Target, a DUF961 domain-containing protein from Finegoldia (possibly a single domain of it): MKPNWTPKLKDVLGYPTKEISLVSKKTGQEYNAEVIETITLVSTGSKEKTSDDNFRYFVVDPKMKLEYSIKVPNEVNVLFGTKLVFKNLRGGLLKDSGIDWYSADSVEVVAKNA

Starting design, a 75-residue minibinder: QDRIREFLEMLELLLTLMEIFMSEFFRFFRMMNSSDDSSDDDDDGRALRRIFRRFRRYARNMAEYLEEFVEELEQ

Modelled complex:
């Protein structure tokens, strides 16, 4: 048995979280994850395709003054300043490198009404 | 239209990015100065290049948005 003192997602990103059941892509097993159900962030205009056919969006949270990237399975078009809504945002630290990672179930562009 | 609001929101994003960039840049400089005995000069250079490359890309994206914004004003 080992101690496991990791920061909680809500303390890292500053938003309320809940626990949901997810299915591992590697094993097919269910696991519980701490997620931010819905969060609106601002695109920097940068997006890249990942090797597992997901998409990484580089975003800014102006309220929390954070800049990070989020990997998501679906693709949307982004420009500098496009507002994006991410569903079930989660993250942690990579065990070997200590690099933080973020993932979400989906992303949508916030439609602007004229 | 609400073009003034769009411009102000874009300016807020720019100022936020500048604040984040300066914070990362100064943190990097402090690490460099405190590790004069370090043998990791190549790793520090790569980290700095990644920071600049990231924010240069953001600046390019902003410039493209501004060009489109100005074109819309001219119609």
């Amino acid at each position: 048995m080992k101690p496991n003192w990791t920061p909680k997602l809500k303390d890292v990103l500053g938003y309320p979280t809940k626990e949901i059941s997810l299915v591992s892509k590697k094993t097919g097993q269910e696991y519980n994850a701490e997620v931010i159900e819905t969060i609106t962030l601002v695109s920097t205009g940068s997006k890249e395709k990942t090797s597992d056919d997901n998409f990484r969006y580089f975003v800014v949270d102006p309220k929390m003054k954070l800049e990070y990237s989020i990997k998501v399975p679906n693709e949307v078009n982004v420009l500098f300043g496009t507002k994006l809504v991410f569903k079930n945002l989660r993250g942690g630290l990579l065990k070997d490198s200590g690099i933080d990672w973020y993932s979400a179930d989906s992303v949508e562009v916030v439609a602007k009404n004229a | 239209q609400d073009r003034i609001r769009e411009f102000l929101e874009m300016l807020e994003l720019l100022l936020t990015l500048m604040e984040i960039f300066m914070s990362e840049f100064f943190r990097f400089f402090r690490m460099m100065n405190s590790s004069d005995d370090s043998s990791d000069d190549d790793d520090d250079g790569r980290a700095l290049r990644r920071i600049f490359r990231r924010f240069r890309r953001y600046a390019r994206n902003m410039a493209e948005y501004l060009e489109e914004f100005v074109e819309e004003l001219e119609q």

The site comprised strands and loops of the target, with a hydrophobic patch (Val42, Val60, Phe80), a polar stretch (Thr44, Gly45, Ser46) and the charged Lys65, Glu67 and Lys83. Two binder helices lay against it. All structures and binding effects below were computed by a predictive model, not measured.

Each mutant was made from and compared with the parent sequence, the best design at that point, which was replaced only where stated. Residues belong to the binder unless assigned to the target.

## Mutant 1

Glu9Ala with Tyr58Phe was predicted to bind more weakly. Glu9, on helix 1, had formed a salt bridge with target Lys83. Tyr58, on helix 2, had rested against target Thr44, Ser46, Phe58 and Glu67, hydrogen-bonding to the last. The mutant could not be placed reliably, and losing either polar group may have mattered.

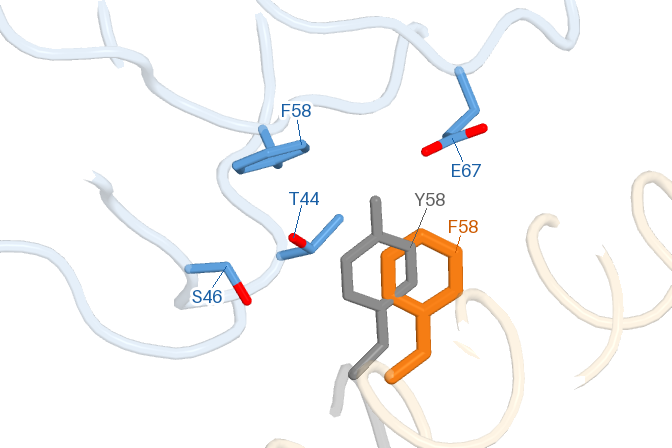
Tyr58Phe (old side chain gray, new orange) with target Thr44, Ser46, Phe58 and Glu67 (blue). The close-ups each come from a single predicted structure, whose polar contacts are dashed; the text follows the consensus of the predictions, so the two can differ.

## Mutant 2

Met10Phe with Thr16Arg, both on helix 1, gave a poorer predicted binder. Phe10 kept methionine's contact with target Phe80. Thr16 had touched target Val60, whereas Arg16 reached target Pro62 and Lys65, suggesting repulsion between the positive charges.

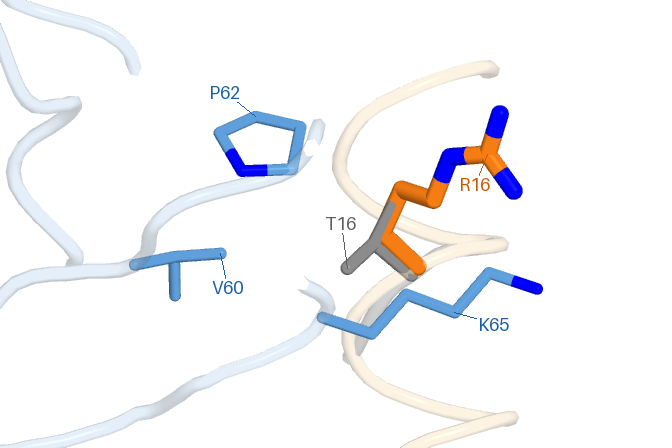
Thr16Arg with target Val60, Pro62 and Lys65.

## Mutant 3

Leu13Ala with Leu17Trp was far less likely to bind, by the model. Both helix 1 leucines had covered target Val60 and Phe80, with Leu13 also reaching target Val42. No dependable complex emerged. Alanine may have left a cavity, or tryptophan may have crowded the patch.

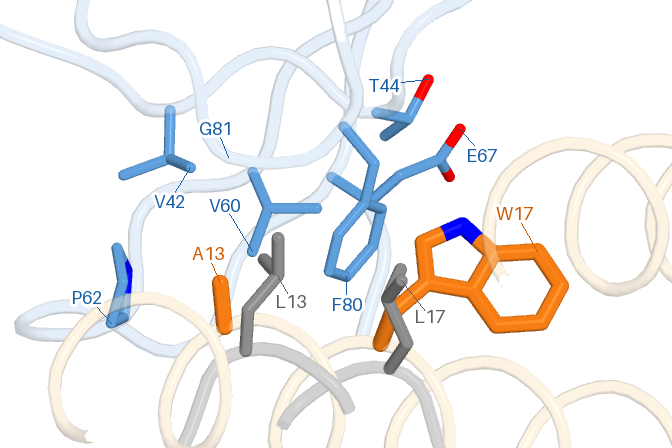
Leu13Ala and Leu17Trp with target residues including Val42, Val60 and Phe80.

## Mutant 4

Tyr58Phe alone was predicted to bind more weakly, and its position on the target was uncertain. Phenylalanine retains the ring but lacks the hydroxyl, so the hydrogen bond to target Glu67 probably helped anchor helix 2.

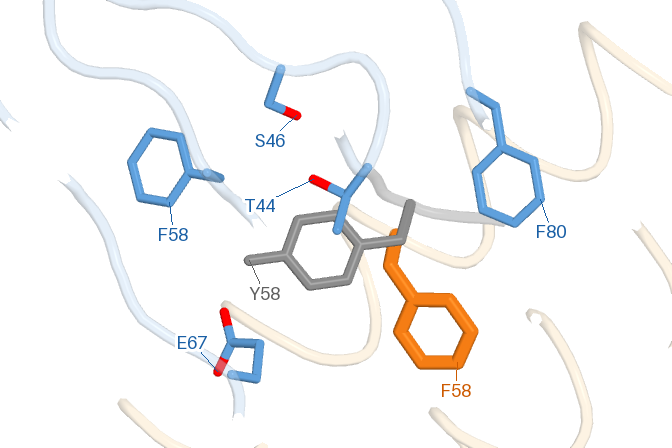
Tyr58Phe with target Thr44, Ser46, Phe58, Glu67 and Phe80.

## Mutant 5

Glu6Ile with Leu17Tyr produced a far poorer predicted binder, without a reliable placement. Glu6, on helix 1, had only grazed target Lys112, while Leu17 had sat against target Val60 and Phe80. As in mutant 3, a large aromatic residue may have fitted position 17 badly, although neither mutant isolated it.

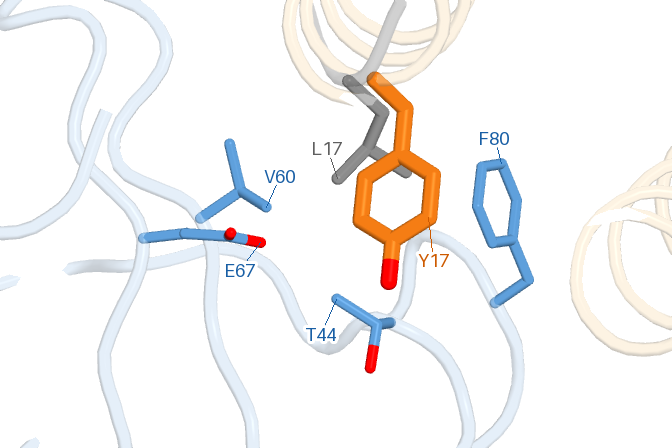
Leu17Tyr with target Thr44, Val60, Glu67 and Phe80.

## Mutant 6

Met10Leu left predicted binding essentially unchanged. Leucine met target Phe80 as methionine had, suggesting that either hydrophobic side chain sufficed. The parent sequence kept Met10.

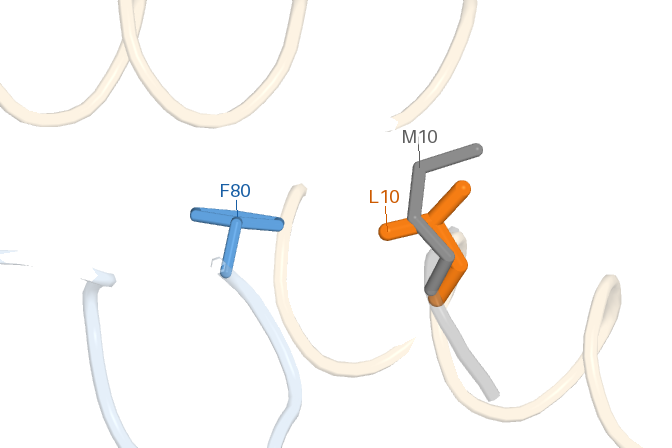
Met10Leu beside target Phe80.

## Mutant 7

Met10Phe with Glu12Tyr was predicted to bind more tightly and became the parent sequence. Phe10 stayed against target Phe80, and Tyr12 settled onto target Pro62, which Glu12 had scarcely reached. Aromatic rings stack well against both phenylalanine and proline, so either mutation could have helped. The gain came although Glu9 lost its salt bridge to target Lys83 and Thr16 left target Val60.

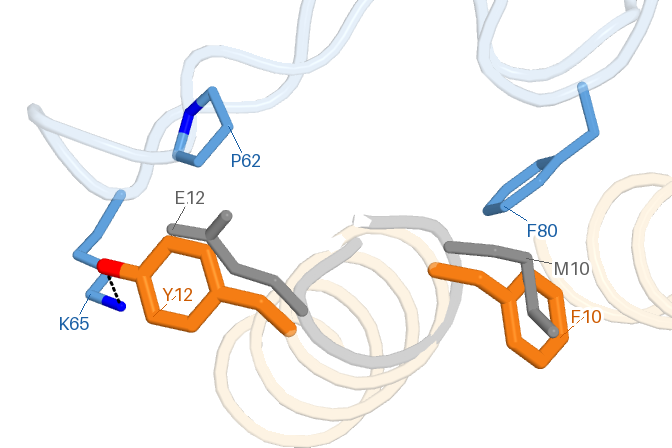
Glu12Tyr and Met10Phe with target Pro62, Lys65 and Phe80.

## Mutant 8

Gln1Ser gave a better predicted binder and was carried forward. Neither residue, in the N-terminal loop, touched the target consistently, and Asn61 lost contact with target Phe80. The contacts did not explain the gain.

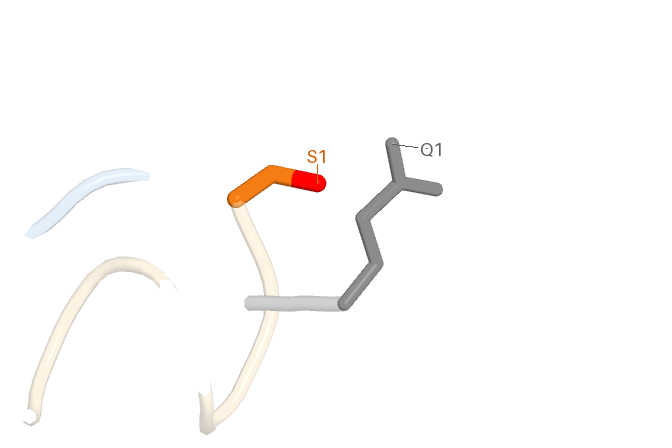
Gln1Ser, with the old binder superposed on the new pose and no target residue close enough to draw.

## Mutant 9

Phe55His with Glu68Asp, both on helix 2, was less likely to bind, by the model. Phe55 had lain against target Glu67, which His55 only brushed, and Asp68 lost a marginal contact with target Leu79. Reduced packing at position 55 was a plausible cause.

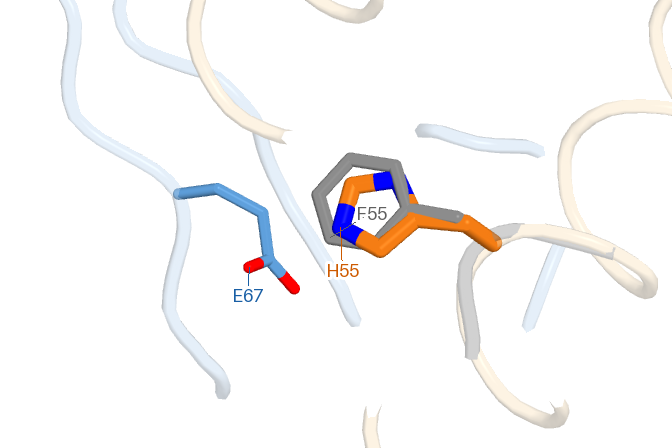
Phe55His beside target Glu67.

## Mutant 10

Glu19Arg with Arg54Gln was predicted to bind much more weakly, and the model could not position it confidently. Glu19 (helix 1) had paired with target Lys65, while Arg54 (helix 2) had paired with target Glu67 and touched target Phe58. Reversing one charge and removing the other probably spoiled the electrostatic match to the strand bearing both charged partners.

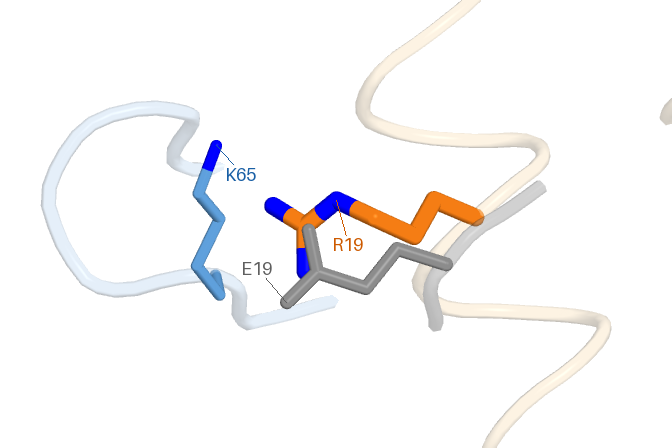
Glu19Arg beside target Lys65, with the mutant superposed on the parent's pose.

## Mutant 11

Tyr12Glu with Phe55Met made a poorer predicted binder. Glu12 still met target Pro62, but Met55 lost the contact with target Glu67. Together with mutant 9, this suggested a preference for Phe55, though removing the Tyr12 ring may also have contributed.

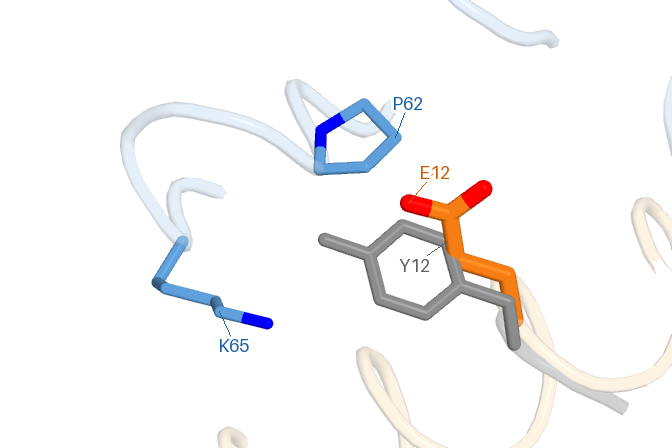
Tyr12Glu with target Pro62 and Lys65.

## Mutant 12

By the model, Glu19Asp with Met62Lys was far less likely to bind, and no well-defined complex resulted. Aspartate shortened the side chain that had paired with target Lys65. Met62, on helix 2, had rested on target Phe80, where burying a charged lysine would probably be costly.

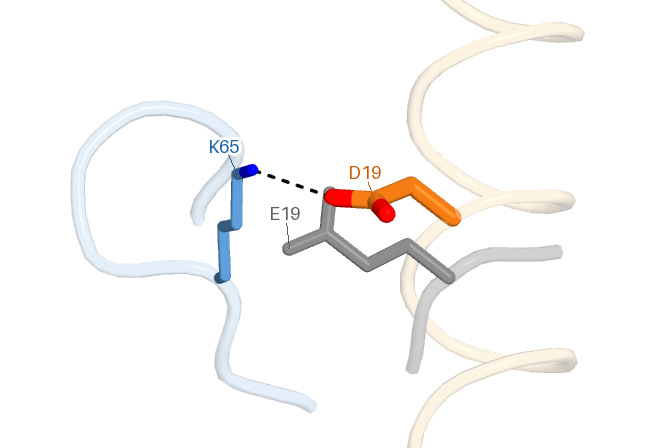
Glu19Asp beside target Lys65.

## Mutant 13

Glu24Asp with Tyr58Leu yielded a much poorer predicted binder. Asp24, on helix 1, avoided Glu24's close approach to the like-charged target Glu67. However, Leu58 merely skimmed target Thr44, losing tyrosine's packing against target Phe58 and Glu67 and its hydrogen bond. These losses probably outweighed any relief of repulsion.

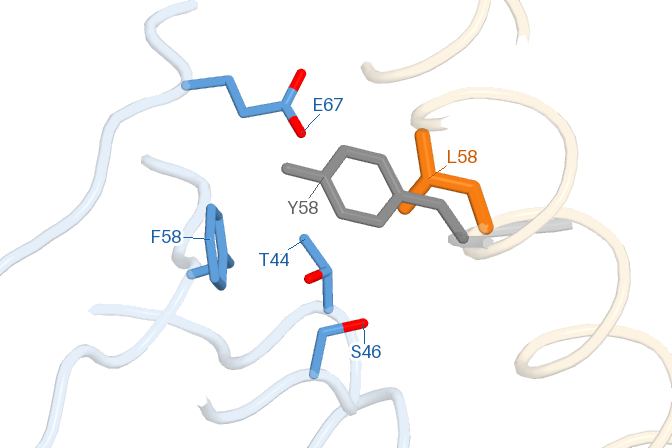
Tyr58Leu with target Thr44, Ser46, Phe58 and Glu67.

## Mutant 14

Ile20Ala was predicted to bind about as well as the parent sequence. Ile20, on helix 1, had spanned target Lys65, Leu66 and Glu67, whereas alanine reached only the last. Tyr12 left target Pro62, and Glu19 lost its salt bridge. New contacts of Leu13 and Thr16 with target Val60 may have compensated.

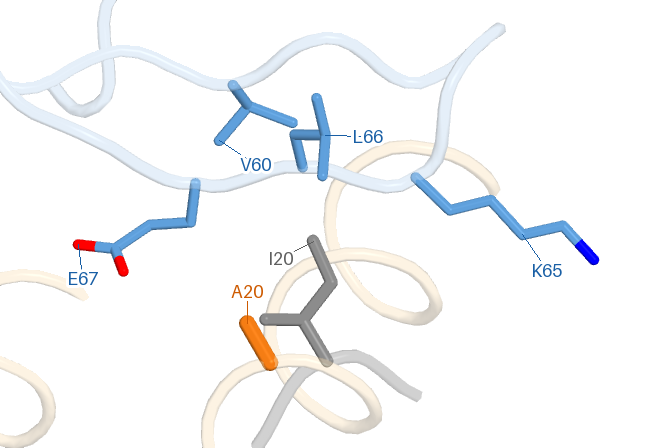
Ile20Ala with target Val60, Lys65, Leu66 and Glu67.

## Mutant 15

Thr16Asp was predicted to bind far more weakly. Thr16 had touched target Pro62, while Asp16 formed a salt bridge with target Lys65. Tyr12, Glu19 and Phe55 lost packing against target Pro62, Lys65 and Glu67, respectively. The new ion pair apparently could not offset these losses or the cost of stripping water from a carboxylate.

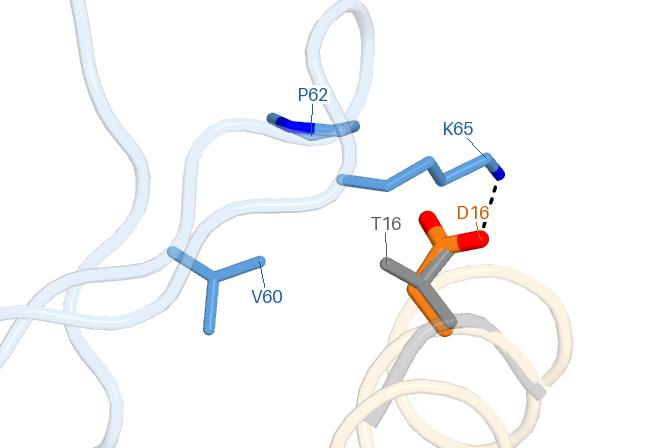
Thr16Asp with target Val60, Pro62 and Lys65.

## Mutant 16

Asn61Tyr was a far poorer predicted binder. Asn61, on helix 2, had hydrogen-bonded to the backbone of target Thr44 and Gly45 and to target Ser46. Tyrosine lay against target Gly45, Ser46 and Phe80 but made none of those bonds, implying that this stretch favored a compact amide able to both donate and accept them.

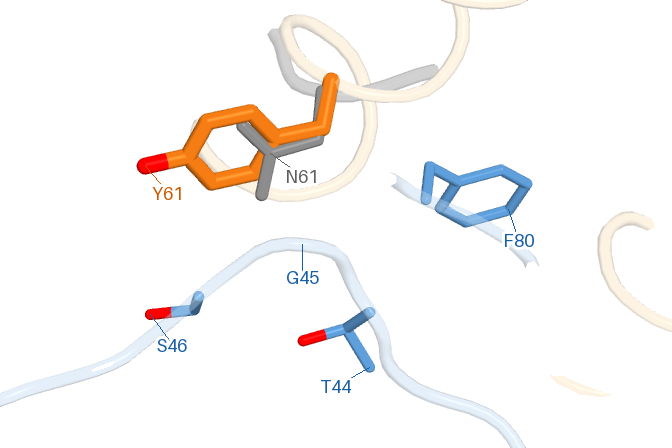
Asn61Tyr with target Thr44, Gly45, Ser46 and Phe80.

## Mutant 17

Tyr12Arg with Arg54Tyr was much less likely to bind, by the model, and its placement was unresolved. The mutations removed both the ring on target Pro62 and the charge paired with target Glu67. Either loss could have been responsible.

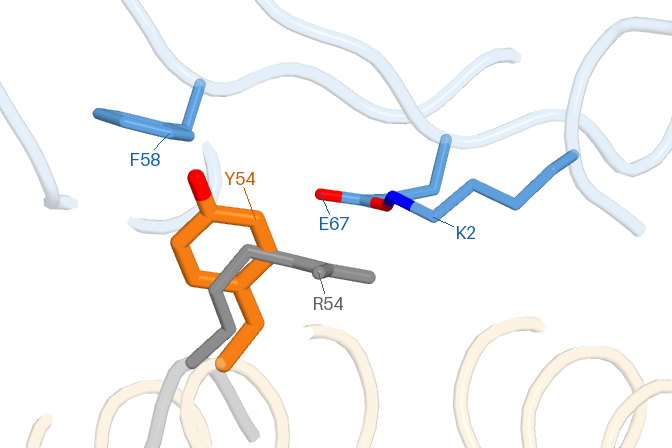
Arg54Tyr with target Lys2, Phe58 and Glu67.

## Mutant 18

Phe28Leu with Arg57Asn was predicted to bind more tightly, and both mutations entered the parent sequence. Position 28 (helix 1) had no persistent target contact before or after. Arg57 (helix 2) had grazed target Ser46 and Phe58, and Asn57 grazed only the serine. Any benefit may have been indirect, as Asn61 regained target Phe80 and Glu24 no longer lay near target Glu67.

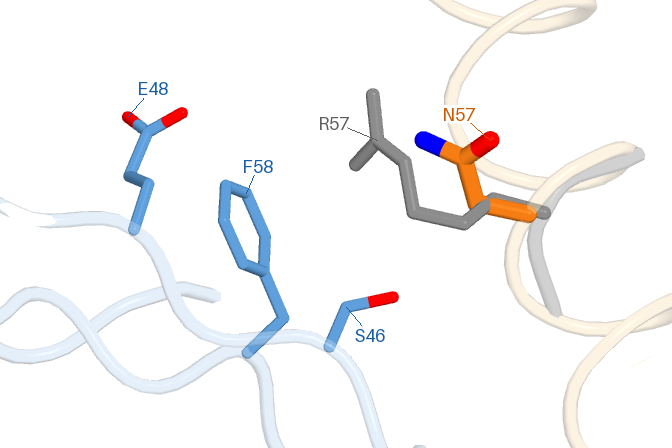
Arg57Asn with target Ser46, Glu48 and Phe58.

## Mutant 19

Phe26Gly with Asn57Ser was a comparable predicted binder and was not retained. Neither residue at position 26 (helix 1) engaged the target steadily. Ser57 turned a slight contact with target Ser46 into a hydrogen bond, and Tyr12 gained one to target Lys65, without evident net benefit.

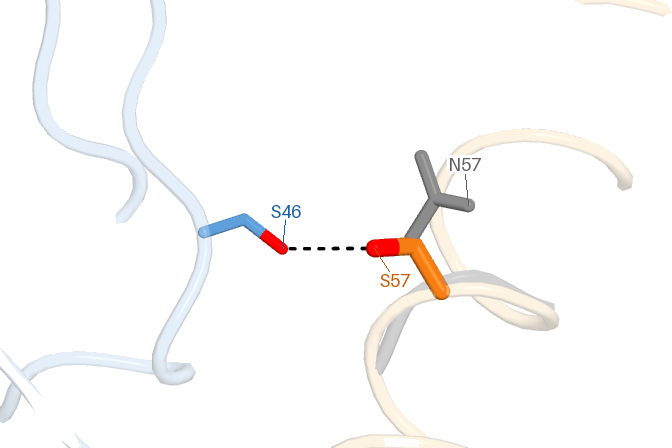
Asn57Ser beside target Ser46.

## Final design

The best design was mutant 18: SDRIREFLEFLYLLLTLMEIFMSEFFRLFRMMNSSDDSSDDDDDGRALRRIFRRFRNYARNMAEYLEEFVEELEQ

It carried Gln1Ser, Met10Phe, Glu12Tyr, Phe28Leu and Arg57Asn, had a confidently modelled interface, and was a far better predicted binder than the starting design.

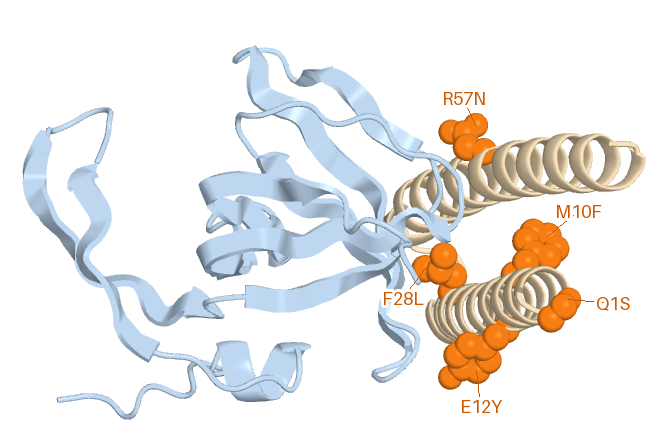
The final complex, with the target pale blue, the binder pale orange and side chains differing from the start as orange spheres.

## Preferences of the target

The predictions favored a hydrophobic core of Phe10, Leu13, Leu17 and Met62 around target Phe80, with the leucines extending to target Val42 and Val60. Beside it, single mutations supported two hydrogen-bonding anchors: the Asn61 amide against target Thr44 to Ser46, and the Tyr58 hydroxyl against target Glu67. Paired mutations pointed less directly to rings at Tyr12 and Phe55, against target Pro62 and Glu67, and to a positive Arg54 opposite target Glu67. An acidic Glu19 complemented target Lys65, although one mutant lost that salt bridge without penalty. Positions 10, 20 and 57 tolerated some variation.

The predictions argued most clearly against aspartate at position 16, tyrosine at 61 and removal of the Tyr58 hydroxyl. On the weaker evidence of paired mutations, they also disfavored alanine at 13, large aromatics at 17, positive charge at 16, 19 or 62, and loss of the charge at 54.